Scientist: What surface does this nanobody cover, and what are we binding it to? Here are the sequences.

Target: MSRKDSSMNEQTPLTQAQNSIDKLRHAVSQALSHPTDQSVEQAHTALERAQNAVDTAVLNETGANQQPVEFAQELLGEEMSRLNKLSAD

Starting nanobody: QVQLQESGGGLVQPGGSLRLSCAASGRPISYFNMGWFRQAPGKGREFVASINPVTRRADYTDSVKGRFTISRDNAKNTMYLQMNNLKPEDTATYYCARSEDVDSGIRPEEYDHWGQGTQVTVSS

Modelled complex:
């Protein structure tokens, strides 16, 4: 009788980080298109969540995921820069 | 408006240590690439150190590696530069700087906001 113990392993810290970055990119794009207090706040919330997910992926990096994790950091930085420029003034 | 205010400069003998502070107002420094630059009389501003907001990795100009350490305290919204084993060639006005572009590098024109500067003089 084999156990089904792989269900928690189907979504990795890297995959969670990539998903969070996709949500961040969407939120930043919405704030750029329609800059309101709400859309800007939603983008900053998504940024915090993406940063946390990326940090978790970094902590759980196994060598085999080093380049994809570094790429995720690069993408996060790109969105952070886009959002920073919206709030500059 | 963002304000960056350096402190901690002074006169120190060769081999001595100083800790510079850069207190920031406005948005959390954790969102930005933060850097230290210095300017000696008759020269342009040159890169000293920076810290990336995503990776938290620090970069240093070669002449200060192993002697200077950049850090930050997000709760105080303050960046630091610990300077050890100071040499006469470290004499300069030190500036903190902030860039909205997290990929900013060593060029001063890549930084959007600057402090007023603090003087560091290393003299025997």
């Amino acid at each position: 009788m084999s156990r089904k113990d792989s269900s928690m392993n189907e979504q990795t810290p890297l995959t969670q980080a990539q998903n969070s970055i996709d949500k961040l990119r969407h939120a930043v794009s919405q704030a750029l298109s329609h800059p309101t207090d709400q859309s800007v706040e939603q983008a900053h919330t998504a940024l915090e969540r993406a940063q946390n997910a990326v940090d978790t992926a970094v902590l759980n990096e196994t060598g085999a995921n080093q380049q994809p994790v570094e790429f995720a950091q690069e993408l996060l930085g790109e969105e952070m820069s886009r959002l920073n420029k919206l709030s500059a003034d | 408006q963002v304000q960056l205010q350096e402190s901690g400069g002074g006169l120190v003998q060769p081999g001595g240590s100083l800790r510079l502070s850069c207190a920031a107002s406005g948005r959390p420094i954790s969102y930005f690439n933060m850097g230290w630059f210095r300017q000696a009389p008759g020269k342009g501003r040159e890169f000293v150190a920076s810290i990336n907001p995503v990776t938290r990795r620090a970069d240093y100009t070669d002449s200060v590696k192993g002697r200077f350490t950049i850090s930050r305290d997000n709760a105080k919204n303050t960046m630091y530069l610990q300077m050890n084993n100071l040499k006469p060639e470290d004499t300069a006005t030190y500036y903190c700087a902030r860039s909205e572009d997290v990929d900013s590098g060593i060029r001063p024109e890549e930084y959007d906001h600057w402090g007023q500067g603090t003087q560091v003089t290393v003299s025997s």

Colleague: It covers a mostly helical face of a DUF2564 domain-containing protein from Paenibacillus. Numbering each chain sequentially, without an antibody scheme, CDR1 lies by target His44 and Leu47, CDR2 by Asp55 and Met80, and CDR3 along Gly77 to Ala88. The structures and the changes in binding are all computed by a model, not measured. Each round builds on the best design so far, the reference, and is compared with it.

Scientist: What does the first round, E100N+V102Y, do?

Colleague: It gives a predicted gain and becomes the reference. In CDR3, Tyr102 rests on target Gly77 and Glu78, where valine met Gly77 and Met80. Asn100 keeps a backbone hydrogen bond to target Asn84 but leaves Ala88, and binder Asp101 gains a salt bridge to target Lys85. Glycine, lacking a side chain, may offer a flat seat for the ring, though neither replacement is isolated.

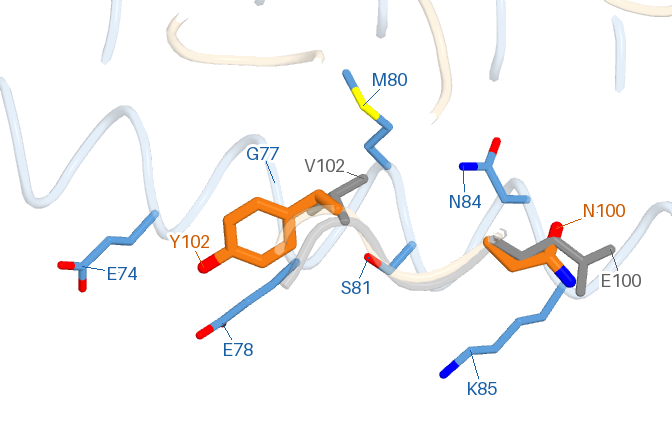
E100N+V102Y, with old side chains gray, new ones orange and target residues, including Gly77, Glu78 and Asn84, blue. Only one of the repeated predictions is pictured each time, with dashes for its possible hydrogen bonds; the text counts only contacts that most of the models share.

Scientist: And T55I+D101E?

Colleague: That scores below the reference. Position 55 in CDR2 only grazes target Gln73 either way, and the longer Glu101 keeps the salt bridge while leaning against target Lys85. These contacts don't explain the loss.

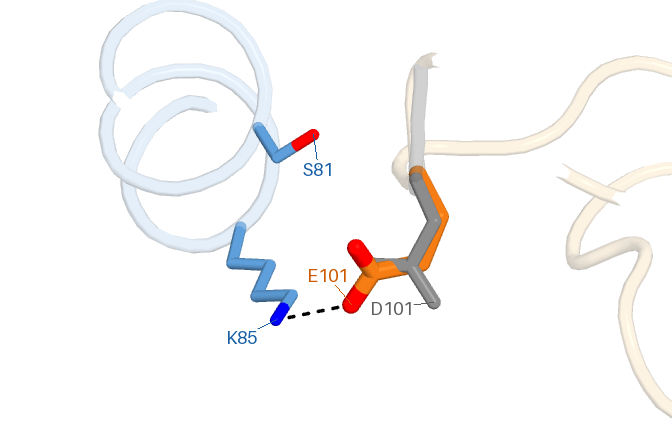
D101E beside target Ser81 and Lys85.

Scientist: What about Y31T+P53Q?

Colleague: A large predicted loss. In CDR1, Thr31 keeps the backbone bond to target Asn84 but loses tyrosine's contact with His44 and Leu47. In CDR2, Gln53 meets target Met80 as proline does. The missing ring, a floppier loop, or both could be responsible.

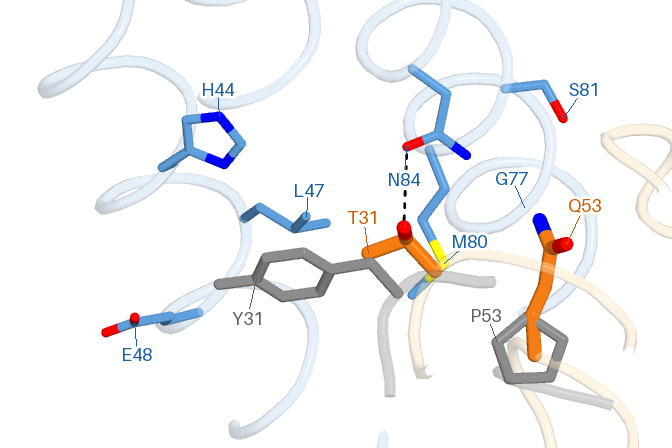
Y31T+P53Q with target His44, Leu47 and Met80.

Scientist: How does F32Y+N100I fare?

Colleague: It is expected to reduce affinity. Either ring at CDR1 position 32 lies against target Asn84. Ile100 adds a backbone bond to target Ser81 and contact with Lys85, but binder Asp101 loses its salt bridge, which may outweigh those additions.

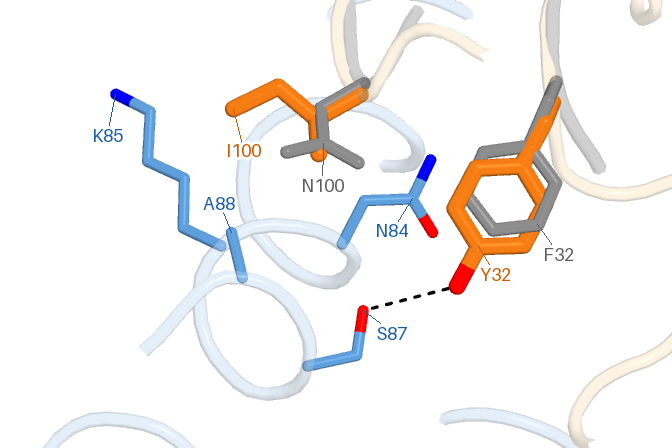
F32Y+N100I near target Asn84 and Lys85.

Scientist: What happens with D101E+Y102L?

Colleague: It scores far below the reference. The model can't place the binder reliably, so there are no new contacts to read. D101E also appears in a milder loss, which casts suspicion on removing the ring from target Gly77 and Glu78.

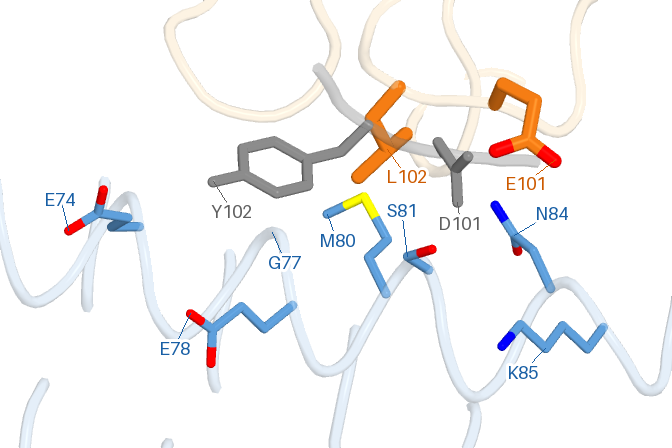
D101E+Y102L with target Gly77, Glu78 and Lys85.

Scientist: And N100S+Y102Q?

Colleague: The predicted loss is large. Both backbone bonds survive, but Ser100 no longer nestles against target Asn84, Gln102 touches target Gly77 without Glu78, and the bridge to target Lys85 goes. Backbone bonds alone seem insufficient to hold CDR3 well.

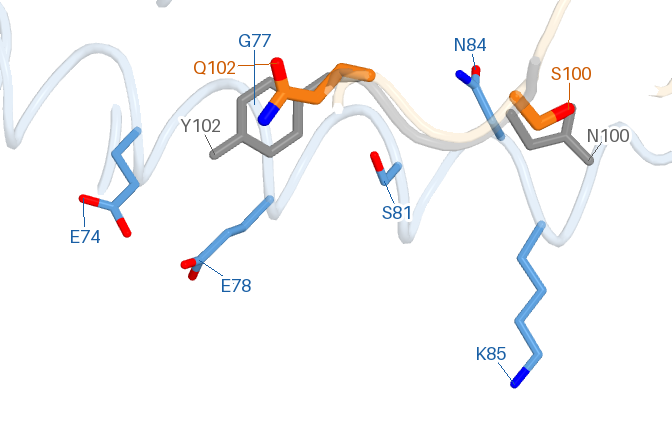
N100S+Y102Q beside target Gly77, Glu78 and Asn84.

Scientist: What comes of Y31F+Y102R?

Colleague: It is expected to reduce affinity sharply. Phe31 retains target His44 and Leu47 and adds Gln51, but drops the backbone bond to Asn84. Arg102 leaves target Glu78 and forms a salt bridge with Glu74, while CDR3 loses its Asn84 packing and Lys85 bridge. The new charge pair apparently can't compensate.

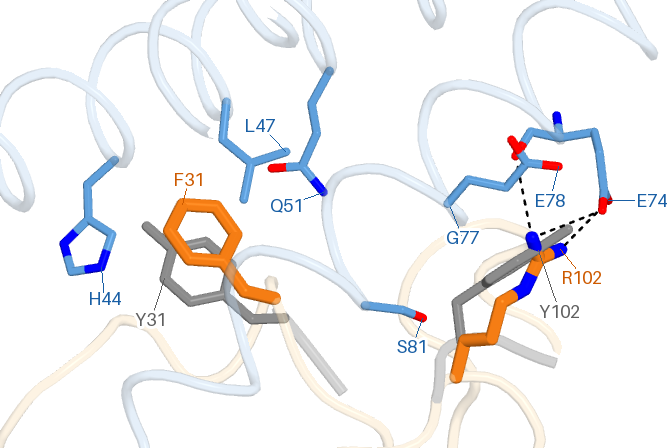
Y31F+Y102R with target His44, Leu47, Glu74 and Gly77.

Scientist: How about S30V+N100D?

Colleague: It scores about level, so the reference stays. Position 30 in CDR1 has no lasting target contact as serine or valine. Asp100, close to asparagine in shape, preserves the hold on target Asn84 and also touches Lys85.

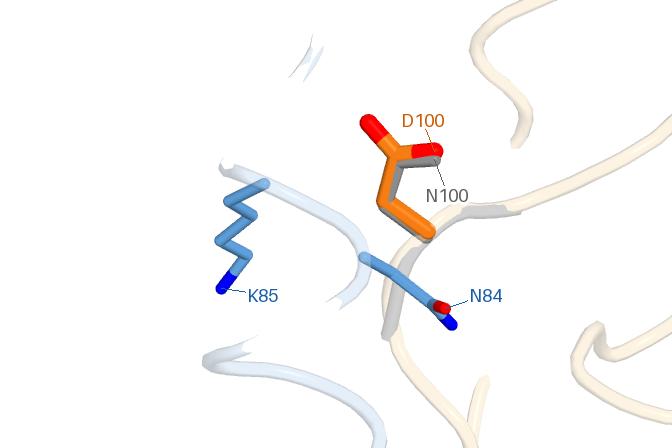
N100D next to target Asn84 and Lys85.

Scientist: And P53G+Y102M?

Colleague: That brings a large predicted loss. Gly53 gives up proline's contact with target Met80 and merely brushes Gln51. Met102 trades target Glu78 for Met80, and the Lys85 bridge disappears. Exchanging rings for flexible residues may loosen both loops.

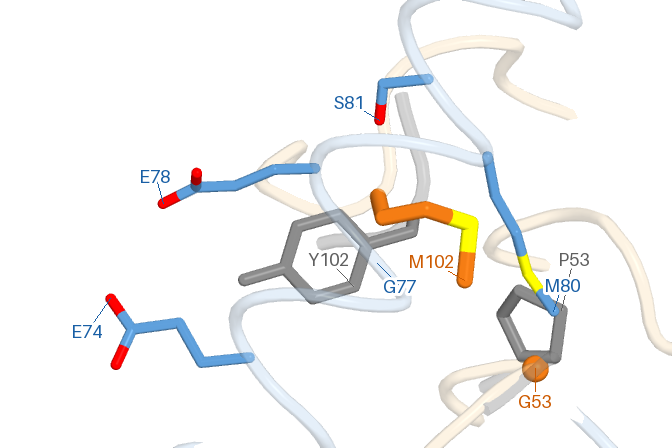
P53G+Y102M near target Gly77, Glu78 and Met80.

Scientist: What does P53R+N100H give?

Colleague: It falls far below the reference in the predictions, and no dependable binding geometry emerges. Arginine may be too long and charged for proline's place against target Met80, but histidine beside target Asn84 could contribute.

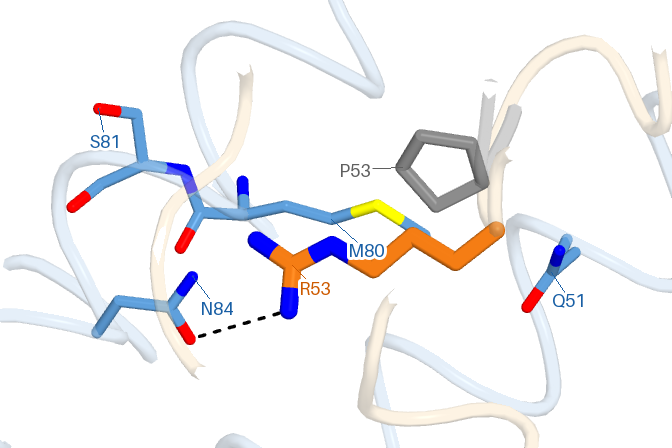
P53R with target Gln51 and Met80.

Scientist: What about Y31F+R56Y?

Colleague: This pair is expected to enhance affinity and becomes the reference. Without the hydroxyl, Phe31 shifts from target His44 to Glu48 and Gln51, keeping Leu47 and the Asn84 bond. In CDR2, Tyr56 exchanges arginine's salt bridge with target Asp55 for a hydrogen bond and close packing. Binder Ser30 and Pro53 gain backbone bonds to target Gln51, and Val54 regains target Leu76. Both loops appear better seated, though the credit can't be divided.

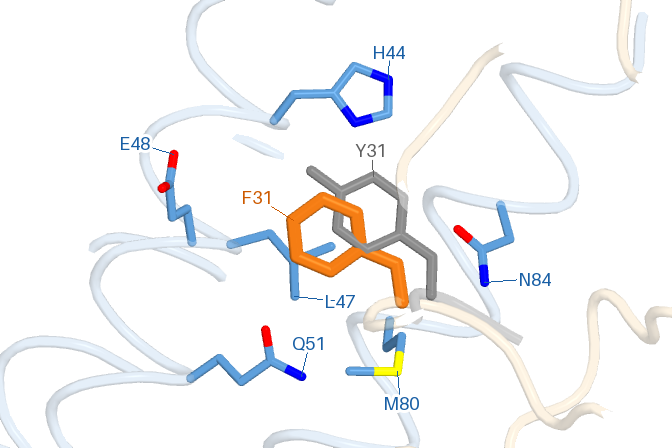
Y31F among target His44, Leu47, Glu48 and Gln51.

Scientist: How does F32Y+A58L do?

Colleague: It scores above the reference, and both replacements carry forward. Tyr32 lies on target Asn84 as phenylalanine does, and CDR2 position 58 has no stable target contact before or after. Elsewhere, binder Arg27 gains a salt bridge to target Glu41, and Phe31 recovers target His44. The benefit may be indirect, and since F32Y also appears in a loss, it can't be called helpful alone.

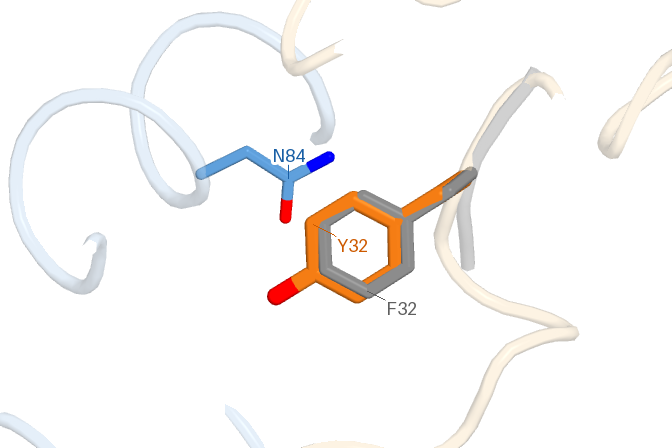
F32Y beside target Asn84.

Scientist: And Y56W+N100L?

Colleague: A steep loss is predicted. Trp56 spreads over target Asp55 and Leu59 but lacks tyrosine's hydrogen bond. Leu100 touches target Asn84, Lys85 and Ala88 but forfeits the backbone bond. Extra nonpolar contact seems a poor trade for hydrogen bonds to these polar residues.

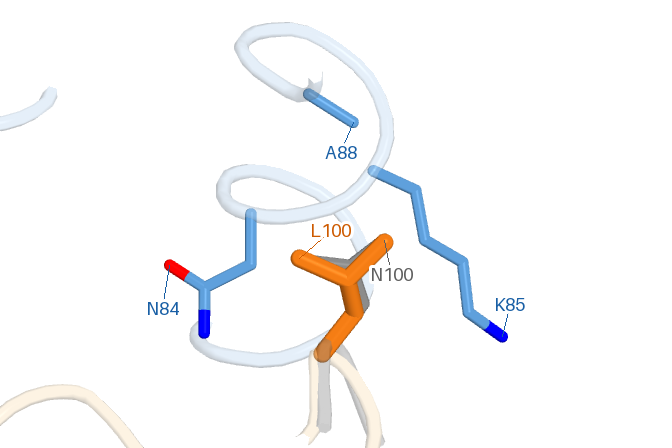
N100L with target Asn84, Lys85 and Ala88.

Scientist: What happens with Y56E+N100L?

Colleague: It scores far below the reference, with the binder's placement left uncertain. Glu56 could be repelled by target Asp55, but N100L is common to both of these losses and may share the blame.

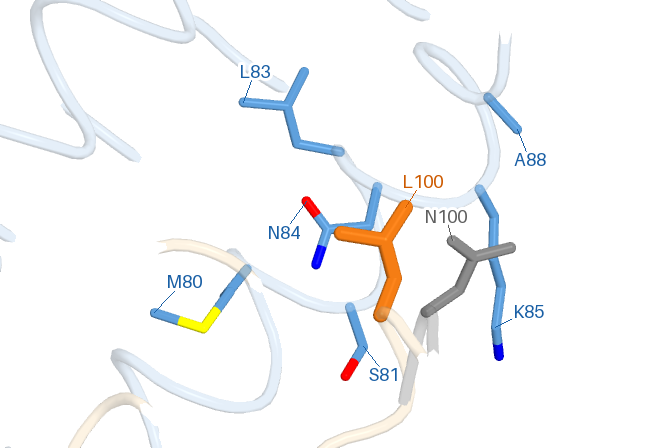
N100L, laid onto the earlier design's pose, near target Asn84, Lys85 and Ala88.

Scientist: How about T55I+N100H?

Colleague: Affinity is expected to fall. Ile55, like threonine, hardly reaches target Gln73. His100 leans on target Asn84 and Lys85 without asparagine's backbone bond, and binder Val54 slips off target Leu76. Either missing contact might account for it.

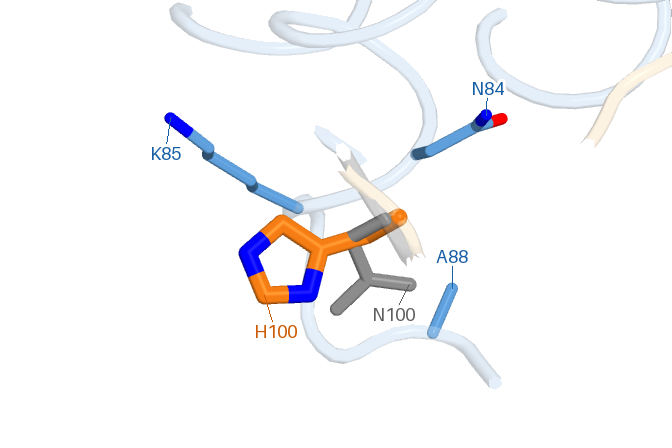
N100H beside target Asn84, Lys85 and Ala88.

Scientist: And V54F+Y56N?

Colleague: A large predicted loss, with no trustworthy arrangement of the complex. Phenylalanine may crowd valine's niche among target Gln73, Leu76 and Met80, and asparagine may fall short of target Asp55, but both ideas are inferences from the old contacts.

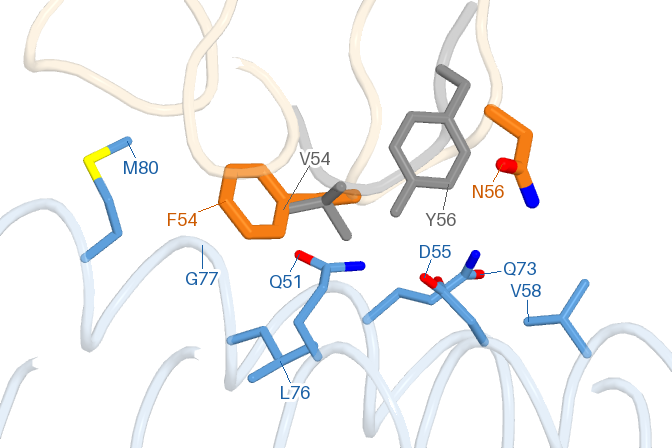
V54F+Y56N with target Asp55, Gln73, Leu76 and Met80.

Scientist: Which design comes out best overall?

Colleague: The one carrying Y31F+F32Y+R56Y+A58L+E100N+V102Y. It scores far above the start, and its interface is predicted with confidence.

Its sequence: QVQLQESGGGLVQPGGSLRLSCAASGRPISFYNMGWFRQAPGKGREFVASINPVTYRLDYTDSVKGRFTISRDNAKNTMYLQMNNLKPEDTATYYCARSNDYDSGIRPEEYDHWGQGTQVTVSS

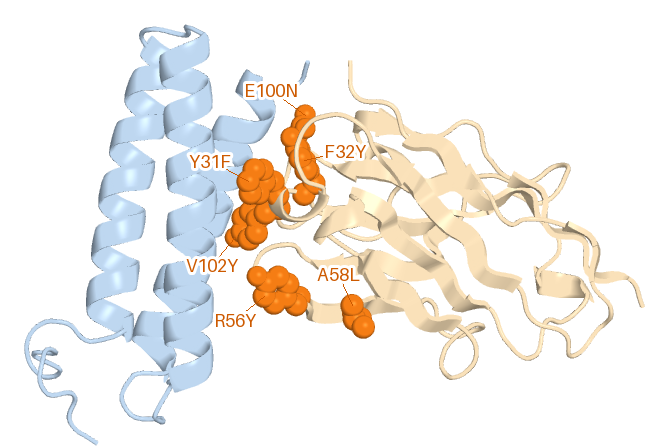
The whole final complex, target pale blue and binder pale orange, with side chains that differ from the start as orange spheres.

Scientist: So what does this target want from a binder?

Colleague: The predictions favor aromatic rings spread across the loops: Phe31 over target His44, Leu47 and Gln51, Tyr56 hydrogen bonding to target Asp55, and Tyr102 over target Gly77 and Glu78. They favor compact, nonpolar Pro53 and Val54 around target Met80, and asparagine or aspartate at binder position 100 against target Asn84. Binder Arg27 and Asp101 supply charges complementary to target Glu41 and Lys85.

Because replacements come in pairs, the warnings are tentative. The predictions argue against removing those rings, replacing Pro53, enlarging Val54 or Tyr56, or putting bulky side chains at position 100, especially when added contact costs the bond to target Asn84 or the bridge to Lys85.